# Fitting an antibody to a TfoX N-terminal domain

The site on this TfoX N-terminal domain-containing protein mixes greasy methionines and aromatic rings with positively charged lysines and arginines. How can a binder cover the nonpolar surface while accommodating charges that prefer water or a polar partner?

Target sequence: MAYDEELADRVRALLEDEPGWAEKKMFGRLVFLLDGNMAVGVSGEALMVRLPADEGEDALAEPGARPADMAGRPMKGWLLVDPPGLEKAEDLRRWVGRGAAFARTFPPK

Starting antibody Fv: VH: QVQLVQSGAEVKKPGASVKVSCKAFGYTFDFDLNHWVRQAPGQGLEWVGWIFPEFDVIKYAQKFQGRVTMTRDTSISTAYMELSRLRSDDTAVYYCARDDGEFDYLSQDVWGQGTMVTVSS VL: DIQMTQSPSSVSASVGDRVTIACRASQDIGNGLNWYQQRPGKAPQLLIYAADKLQSGVPSRFSGSGSGTDFTLTINSLQPEDFATYYCQQAGSYPYTFGGGTKLEIK

The predicted pose of the binder on its target:
């Protein structure tokens, strides 16, 4: 598997009670959806998070955060958070909450 | 049912451009790769590239770099391939195909019906 | 680019026969090998993915084997509808090249 199952379990526990939640495997990643919109994902040991563009730029300064890419190309609006930024349960909950909130701003699919 | 429906046949002159559309039905278009593959008359299959609609990430075969542009409109679940500066050896059937990404290796499990593009003077 | 060589380029066989088609990659592609069937005038259809995994809805008379550089598609008990051209495709690394095809003609 190309994603950390322990991290995936931690994320699932935070989202499984949300209305409209689902998960989907996607090219070696596990993504979590809210009403058909991607909220967060797990890629390797990192959390994938999508944020509004200006919020995402500020978030890159936070512990463990870095730009996300796919096949060497930037995924605009997405960032990765490595384990140092995810150690505490409260840190993971905060990142997942931010991604979920942004996903909820899109129309249901 | 899962289905891809492509735009109709095109006849073009050398030097022109063509844009082929591929509309998806029965699955979440945004989260699957959309491949383009062509087949010249009487010949084999040639991979052109893929687009991942959700992230707007694109990969082209080197042969088509600079002449091909792949785009999408997720609001209508449609992918597009535009090929510019057409030559007679671009005459081919152009297929779009889905890759649902459940495995580490790519595969094209659903194909459109194909769009014949004929380039002649 | 990874070169994919199919053999034979064509084969004639009778209904009920067992047919094998070979595909060779120019470098190790692990199990990243797909097989497609293309009937005349139709789009290709996926038969086998990951070298030996049968796509949903494909008859069990089709099977794939191999890893690394040498791969085989086998059709047991050939049926009239199996008249088609078969392509392998490597899917391990960019660009995702196809073999030249094998045309299966039924006697």

All structures and binding effects here are computed, and would need experiments to confirm them. Numbering runs sequentially along each chain, without an antibody numbering scheme. Binder residues are labelled by chain, heavy or light.

## Round 1: heavy N34H

Q: Heavy N34, in CDR-H1, makes no lasting contact with the target. Is predicted binding weaker or stronger with N34H?

A: Stronger, and N34H enters the running best. Histidine makes no lasting contact either, so the contacts do not explain the gain.

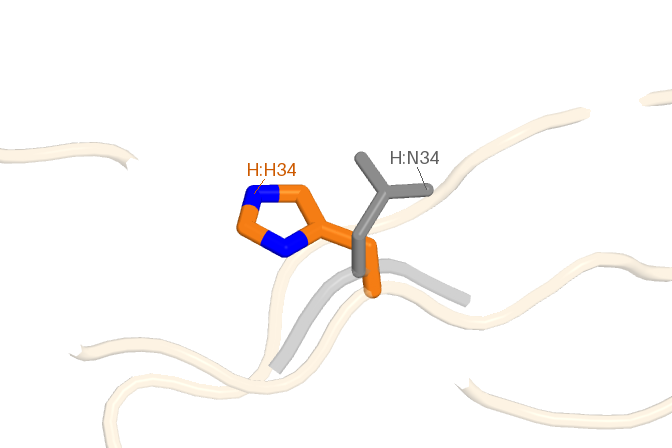
Heavy N34H, old side chain gray and new orange, with no target residue (blue in other close-ups) near enough to draw. Dashes in these pictures mark polar contacts in a single prediction; the discussion ignores those that don't recur across predictions.

## Round 2: heavy F55V

Q: Heavy F55, in CDR-H2, nestles among target M26, M38, M70, M75 and W78. Say whether F55V raises predicted binding.

A: It doesn't; it lowers it sharply, and F55 stays. The variant cannot be placed reliably on the target. Small, branched valine probably cannot reproduce the fit of a flat ring among these methionines.

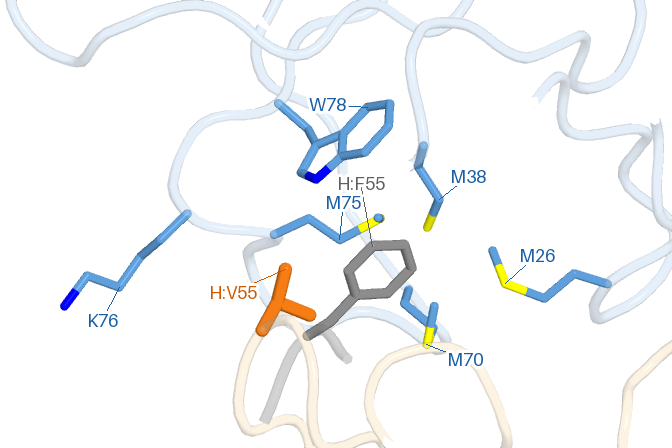
Heavy F55V with target M26, M38, M70, M75, K76 and W78.

## Round 3: heavy L33V

Q: Heavy L33, in CDR-H1, rests against target F27. Is this binder improved by L33V?

A: It appears not; predicted binding worsens, and the mutation is dropped. No dependable bound structure emerges. Valine, one carbon smaller, may fall short of the target's ring.

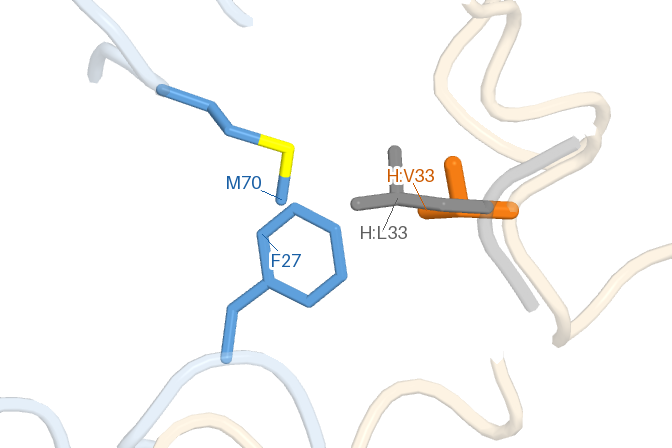
Heavy L33V with target F27 and M70.

## Round 4: heavy D30Y/D104W

Q: Heavy D30, in CDR-H1, forms a salt bridge with target K109, while heavy D104, in CDR-H3, has no steady target partner. Sort D30Y/D104W into one of three bins: stronger binder, weaker binder, or no change.

A: A much weaker binder is predicted, with no trustworthy placement, and neither mutation is kept. Removing two negative charges near a positive site could be costly, as could the added bulk, but the mutations cannot be judged separately.

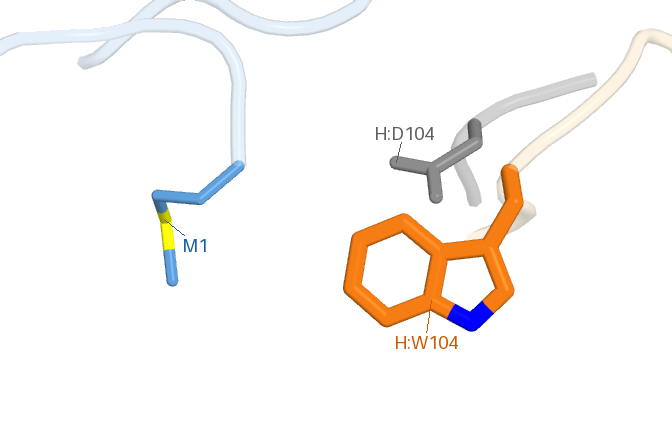
Heavy D104W, laid onto the earlier design's pose, with target M1.

## Round 5: heavy L106F

Q: Heavy L106, in CDR-H3, leans on target F27. Weaker or stronger: the binder with L106F?

A: Neither; predicted binding is about the same, so leucine stays. Phenylalanine also meets target F27, and heavy F31 picks up target N37. Either hydrophobic side chain seems adequate here.

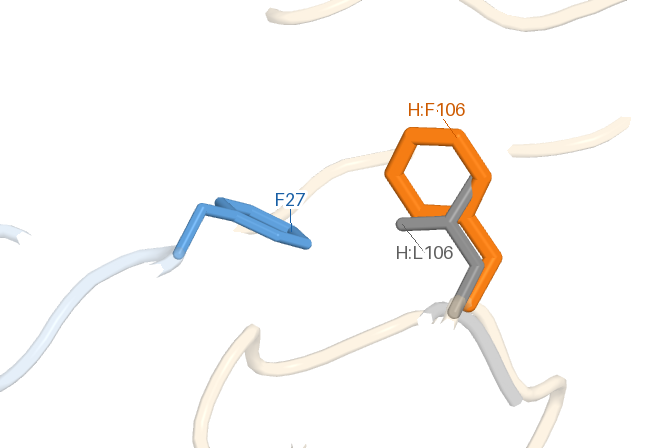
Heavy L106F with target F27.

## Round 6: heavy D32H/L106P

Q: Heavy D32, in CDR-H1, pairs its charge with target K24, and heavy L106 touches target F27. Say whether D32H/L106P raises predicted binding.

A: It doesn't; it lowers it, and the running best stands. Histidine only grazes target K24 and F27, and proline has no steady contact. Target M26 trades heavy F55 for heavy F31, while the heavy I58 backbone gains a hydrogen bond to target R73. The lost salt bridge, the lost leucine packing or both may be responsible.

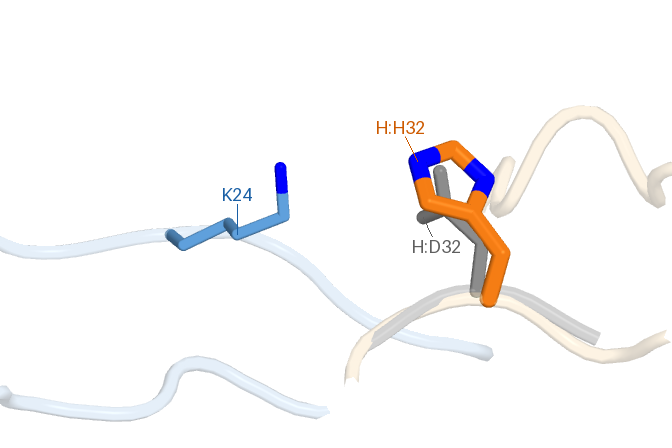
Heavy D32H with target K24.

## Round 7: heavy F55Y/D104L

Q: Heavy F55 sits in the target's methionine cluster, while heavy D104 has no regular contact. Is this binder improved by F55Y/D104L?

A: It appears not; predicted binding worsens greatly, and both mutations are discarded. The bound arrangement is uncertain. Burying tyrosine's hydroxyl among nonpolar groups may be costly, although losing the heavy D104 charge could also matter.

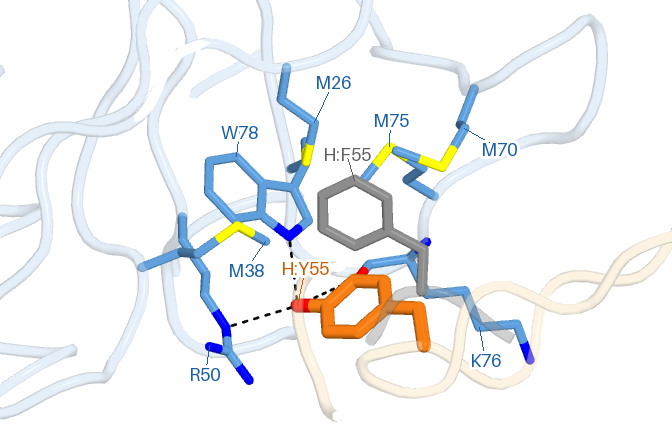
Heavy F55Y with target M26, M38, R50, M70, M75, K76 and W78.

## Round 8: heavy F103H

Q: Heavy F103, in CDR-H3, does not consistently touch the target. Does F103H belong under stronger binder, weaker binder, or no change?

A: Stronger binder, by prediction, and F103H joins the running best. Histidine has no consistent contact either. An indirect effect on the loop is possible, but the contacts offer no explanation.

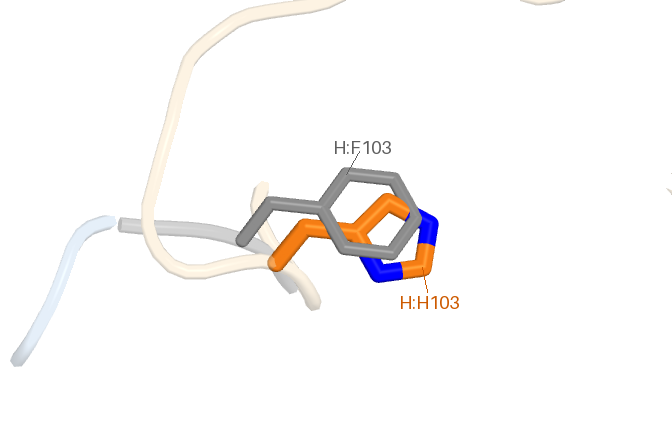
Heavy F103H, with no target residue near enough to draw.

## Round 9: heavy D99Y

Q: Heavy D99, in CDR-H3, only brushes target F27 in the running best. Is the binder expected to be weaker or stronger with D99Y?

A: Weaker, so D99 stays. Tyrosine does press against target F27, and heavy F55 gains target M48. However, heavy F31 shifts from target G36 to M26, and heavy D32 loses its salt bridge to target K24. The larger side chain may cost its neighbours more than it contributes.

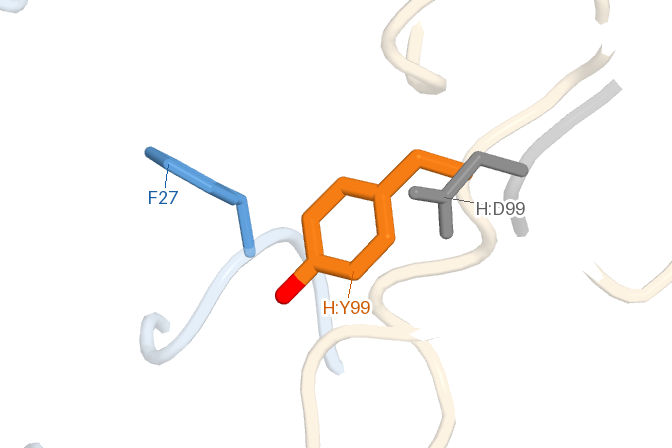
Heavy D99Y with target F27.

## Round 10: heavy D32Y/L33I

Q: Heavy D32 forms a salt bridge with target K24, and heavy L33 lies against target F27. Say whether D32Y/L33I raises predicted binding.

A: It does, by a large margin, and both mutations are carried forward. Tyrosine lies along target K24 and hydrogen-bonds to it, while isoleucine reaches target F27 and M70. Nearby, heavy F31 moves from target G36 to M26, which heavy F52 and F55 release. Heavy F55 gains target M48, and heavy D99 settles against target F27.

Lysine has a hydrocarbon stem and a charged tip, and tyrosine plausibly suits both. Isoleucine's branching may help it span two nonpolar partners. Neither mutation can take the credit alone.

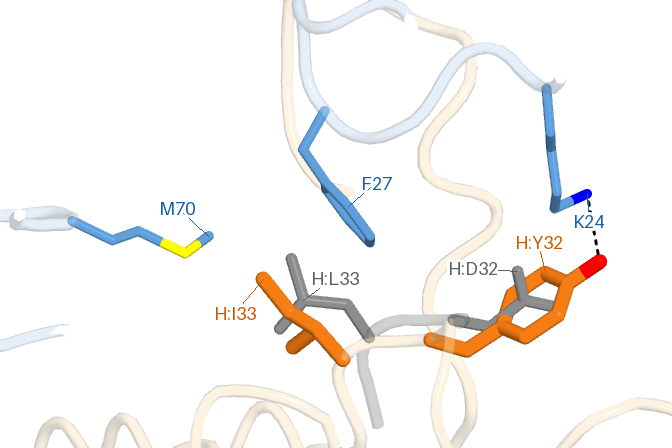
Heavy D32Y/L33I with target K24, F27 and M70.

## Round 11: heavy Y32D/E54L

Q: Heavy Y32 holds target K24. Heavy E54, in CDR-H2, touches target M38 and forms salt bridges with target R50 and K109. Is this binder improved by Y32D/E54L?

A: It appears not; computed binding worsens, and the pair is dropped. Aspartate merely skims target F27, while leucine meets target M26 and W78. Heavy F52 and F55 regain target M26, but heavy F31 and F55 lose target M38, and heavy G101 loses its backbone hydrogen bond to target F27. The new greasy contacts probably fail to repay the lost polar ones, though each mutation's share is unknown.

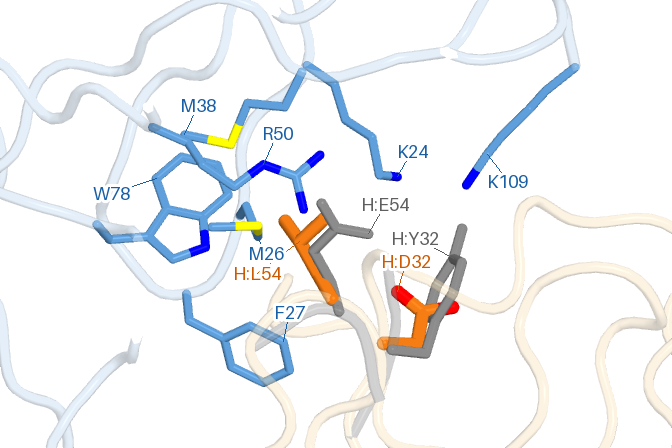
Heavy Y32D/E54L with target K24, M26, F27, M38, R50, W78 and K109.

## Round 12: heavy F52A

Q: Heavy F52, in CDR-H2, contacts target F27 and M70. Which bin fits F52A: stronger binder, weaker binder, or no change?

A: A far weaker binder is predicted, so F52 stays. Alanine keeps target M70, but both it and heavy D99 lose target F27. A new backbone hydrogen bond between heavy G101 and target G28 apparently cannot replace the contact between aromatic rings.

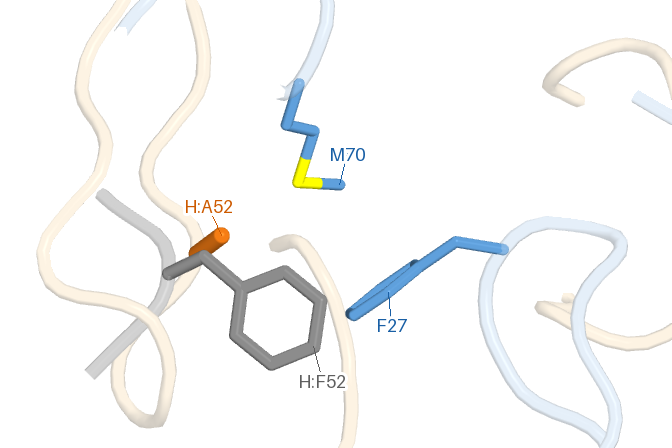
Heavy F52A with target F27 and M70.

## Round 13: heavy F55N

Q: Heavy F55 now lies among target M38, M48, M70, M75 and W78. Weaker or stronger: the binder with F55N?

A: Much weaker in the prediction, and the running best is unchanged. No reliable complex emerges. Asparagine's small polar amide probably fills this space poorly and finds little to replace its hydrogen bonds with water.

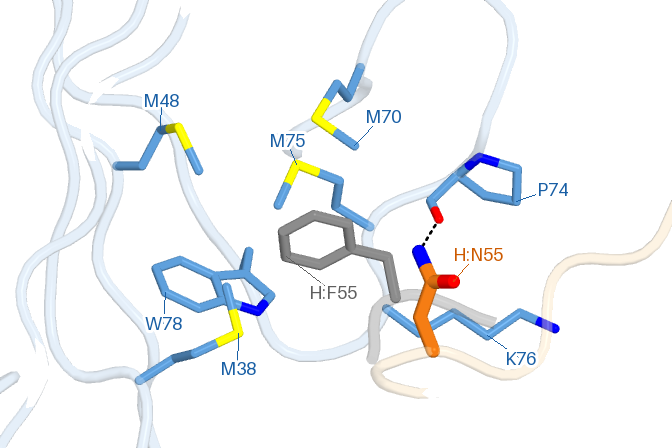
Heavy F55N with target M38, M48, M70, P74, M75, K76 and W78.

## Round 14: heavy F55M

Q: Heavy F55 touches those same target methionines and target W78. Say whether F55M raises predicted binding.

A: It doesn't; it lowers it steeply, and F55 is retained. The variant's position on the target is unresolved. Since methionine is also hydrophobic, greasiness alone seems insufficient: the ring's rigid, flat shape probably matters.

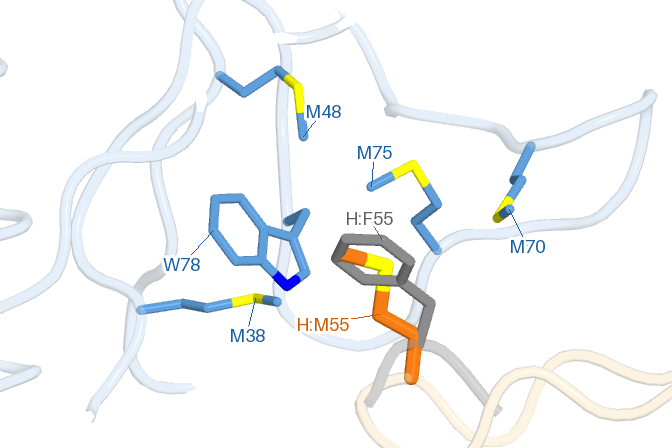
Heavy F55M with target M38, M48, M70, M75 and W78.

## Round 15: heavy F31D

Q: Heavy F31, in CDR-H1, covers target K24, M26, L33 and M38. Is this binder improved by F31D?

A: It appears not; modelled binding is far worse, and F31 stays. Aspartate retains only target M26 and M38. Heavy Y32 also loses its packing against target K24, and heavy F55 loses target M70. Despite the nearby lysine, this patch seems to prefer nonpolar cover to a negative charge.

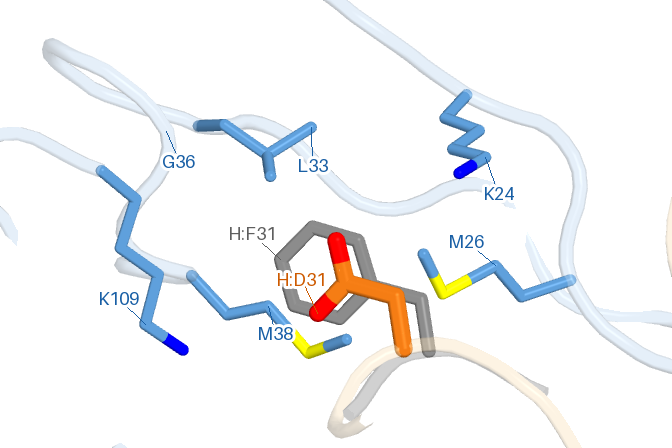
Heavy F31D with target K24, M26, L33, G36, M38 and K109.

## The design with heavy D32Y/L33I/N34H/F103H

The best design overall carries these four mutations. It is predicted to bind far more strongly than the start, and its interface is modelled with confidence.

Its sequence: VH: QVQLVQSGAEVKKPGASVKVSCKAFGYTFDFYIHHWVRQAPGQGLEWVGWIFPEFDVIKYAQKFQGRVTMTRDTSISTAYMELSRLRSDDTAVYYCARDDGEHDYLSQDVWGQGTMVTVSS VL: DIQMTQSPSSVSASVGDRVTIACRASQDIGNGLNWYQQRPGKAPQLLIYAADKLQSGVPSRFSGSGSGTDFTLTINSLQPEDFATYYCQQAGSYPYTFGGGTKLEIK

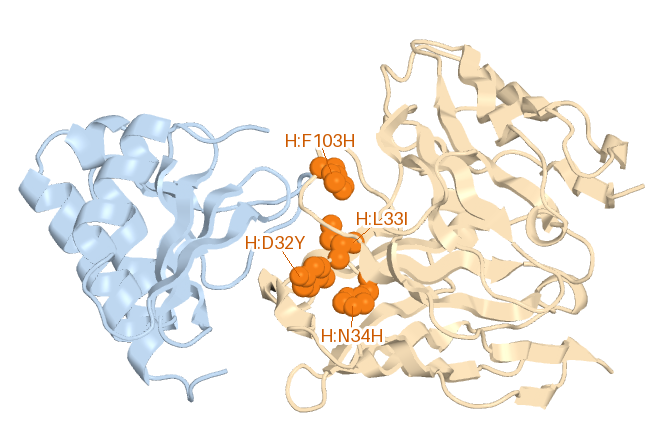
The whole final complex, target pale blue and binder pale orange, with side chains that differ from the start as orange spheres.

## What this target wants

The predictions favor a heavy-chain interface built around phenylalanines: heavy F55 in the methionine cluster beside target W78, heavy F52 against target F27 and M70, and heavy F31 over target M26, L33 and M38. They also favor heavy Y32 and I33 together, engaging target K24 and the neighbouring nonpolar surface. At heavy 106, leucine and phenylalanine serve about equally.

Around this core, the favored design keeps acidic heavy D30 facing target K109, acidic heavy E54 facing target R50 and K109, and the heavy G101 backbone bonded to target F27. The acids were changed only in paired mutations, so their individual value is less certain. Histidines at heavy 34 and 103 are favored without steady target contact.

The predictions argue against replacing heavy F55, even with valine or methionine, shrinking heavy 33 or 52, putting an acid at heavy 31, or placing a bulky tyrosine at heavy 99. An added contact seems worthwhile only if it outweighs what it disturbs.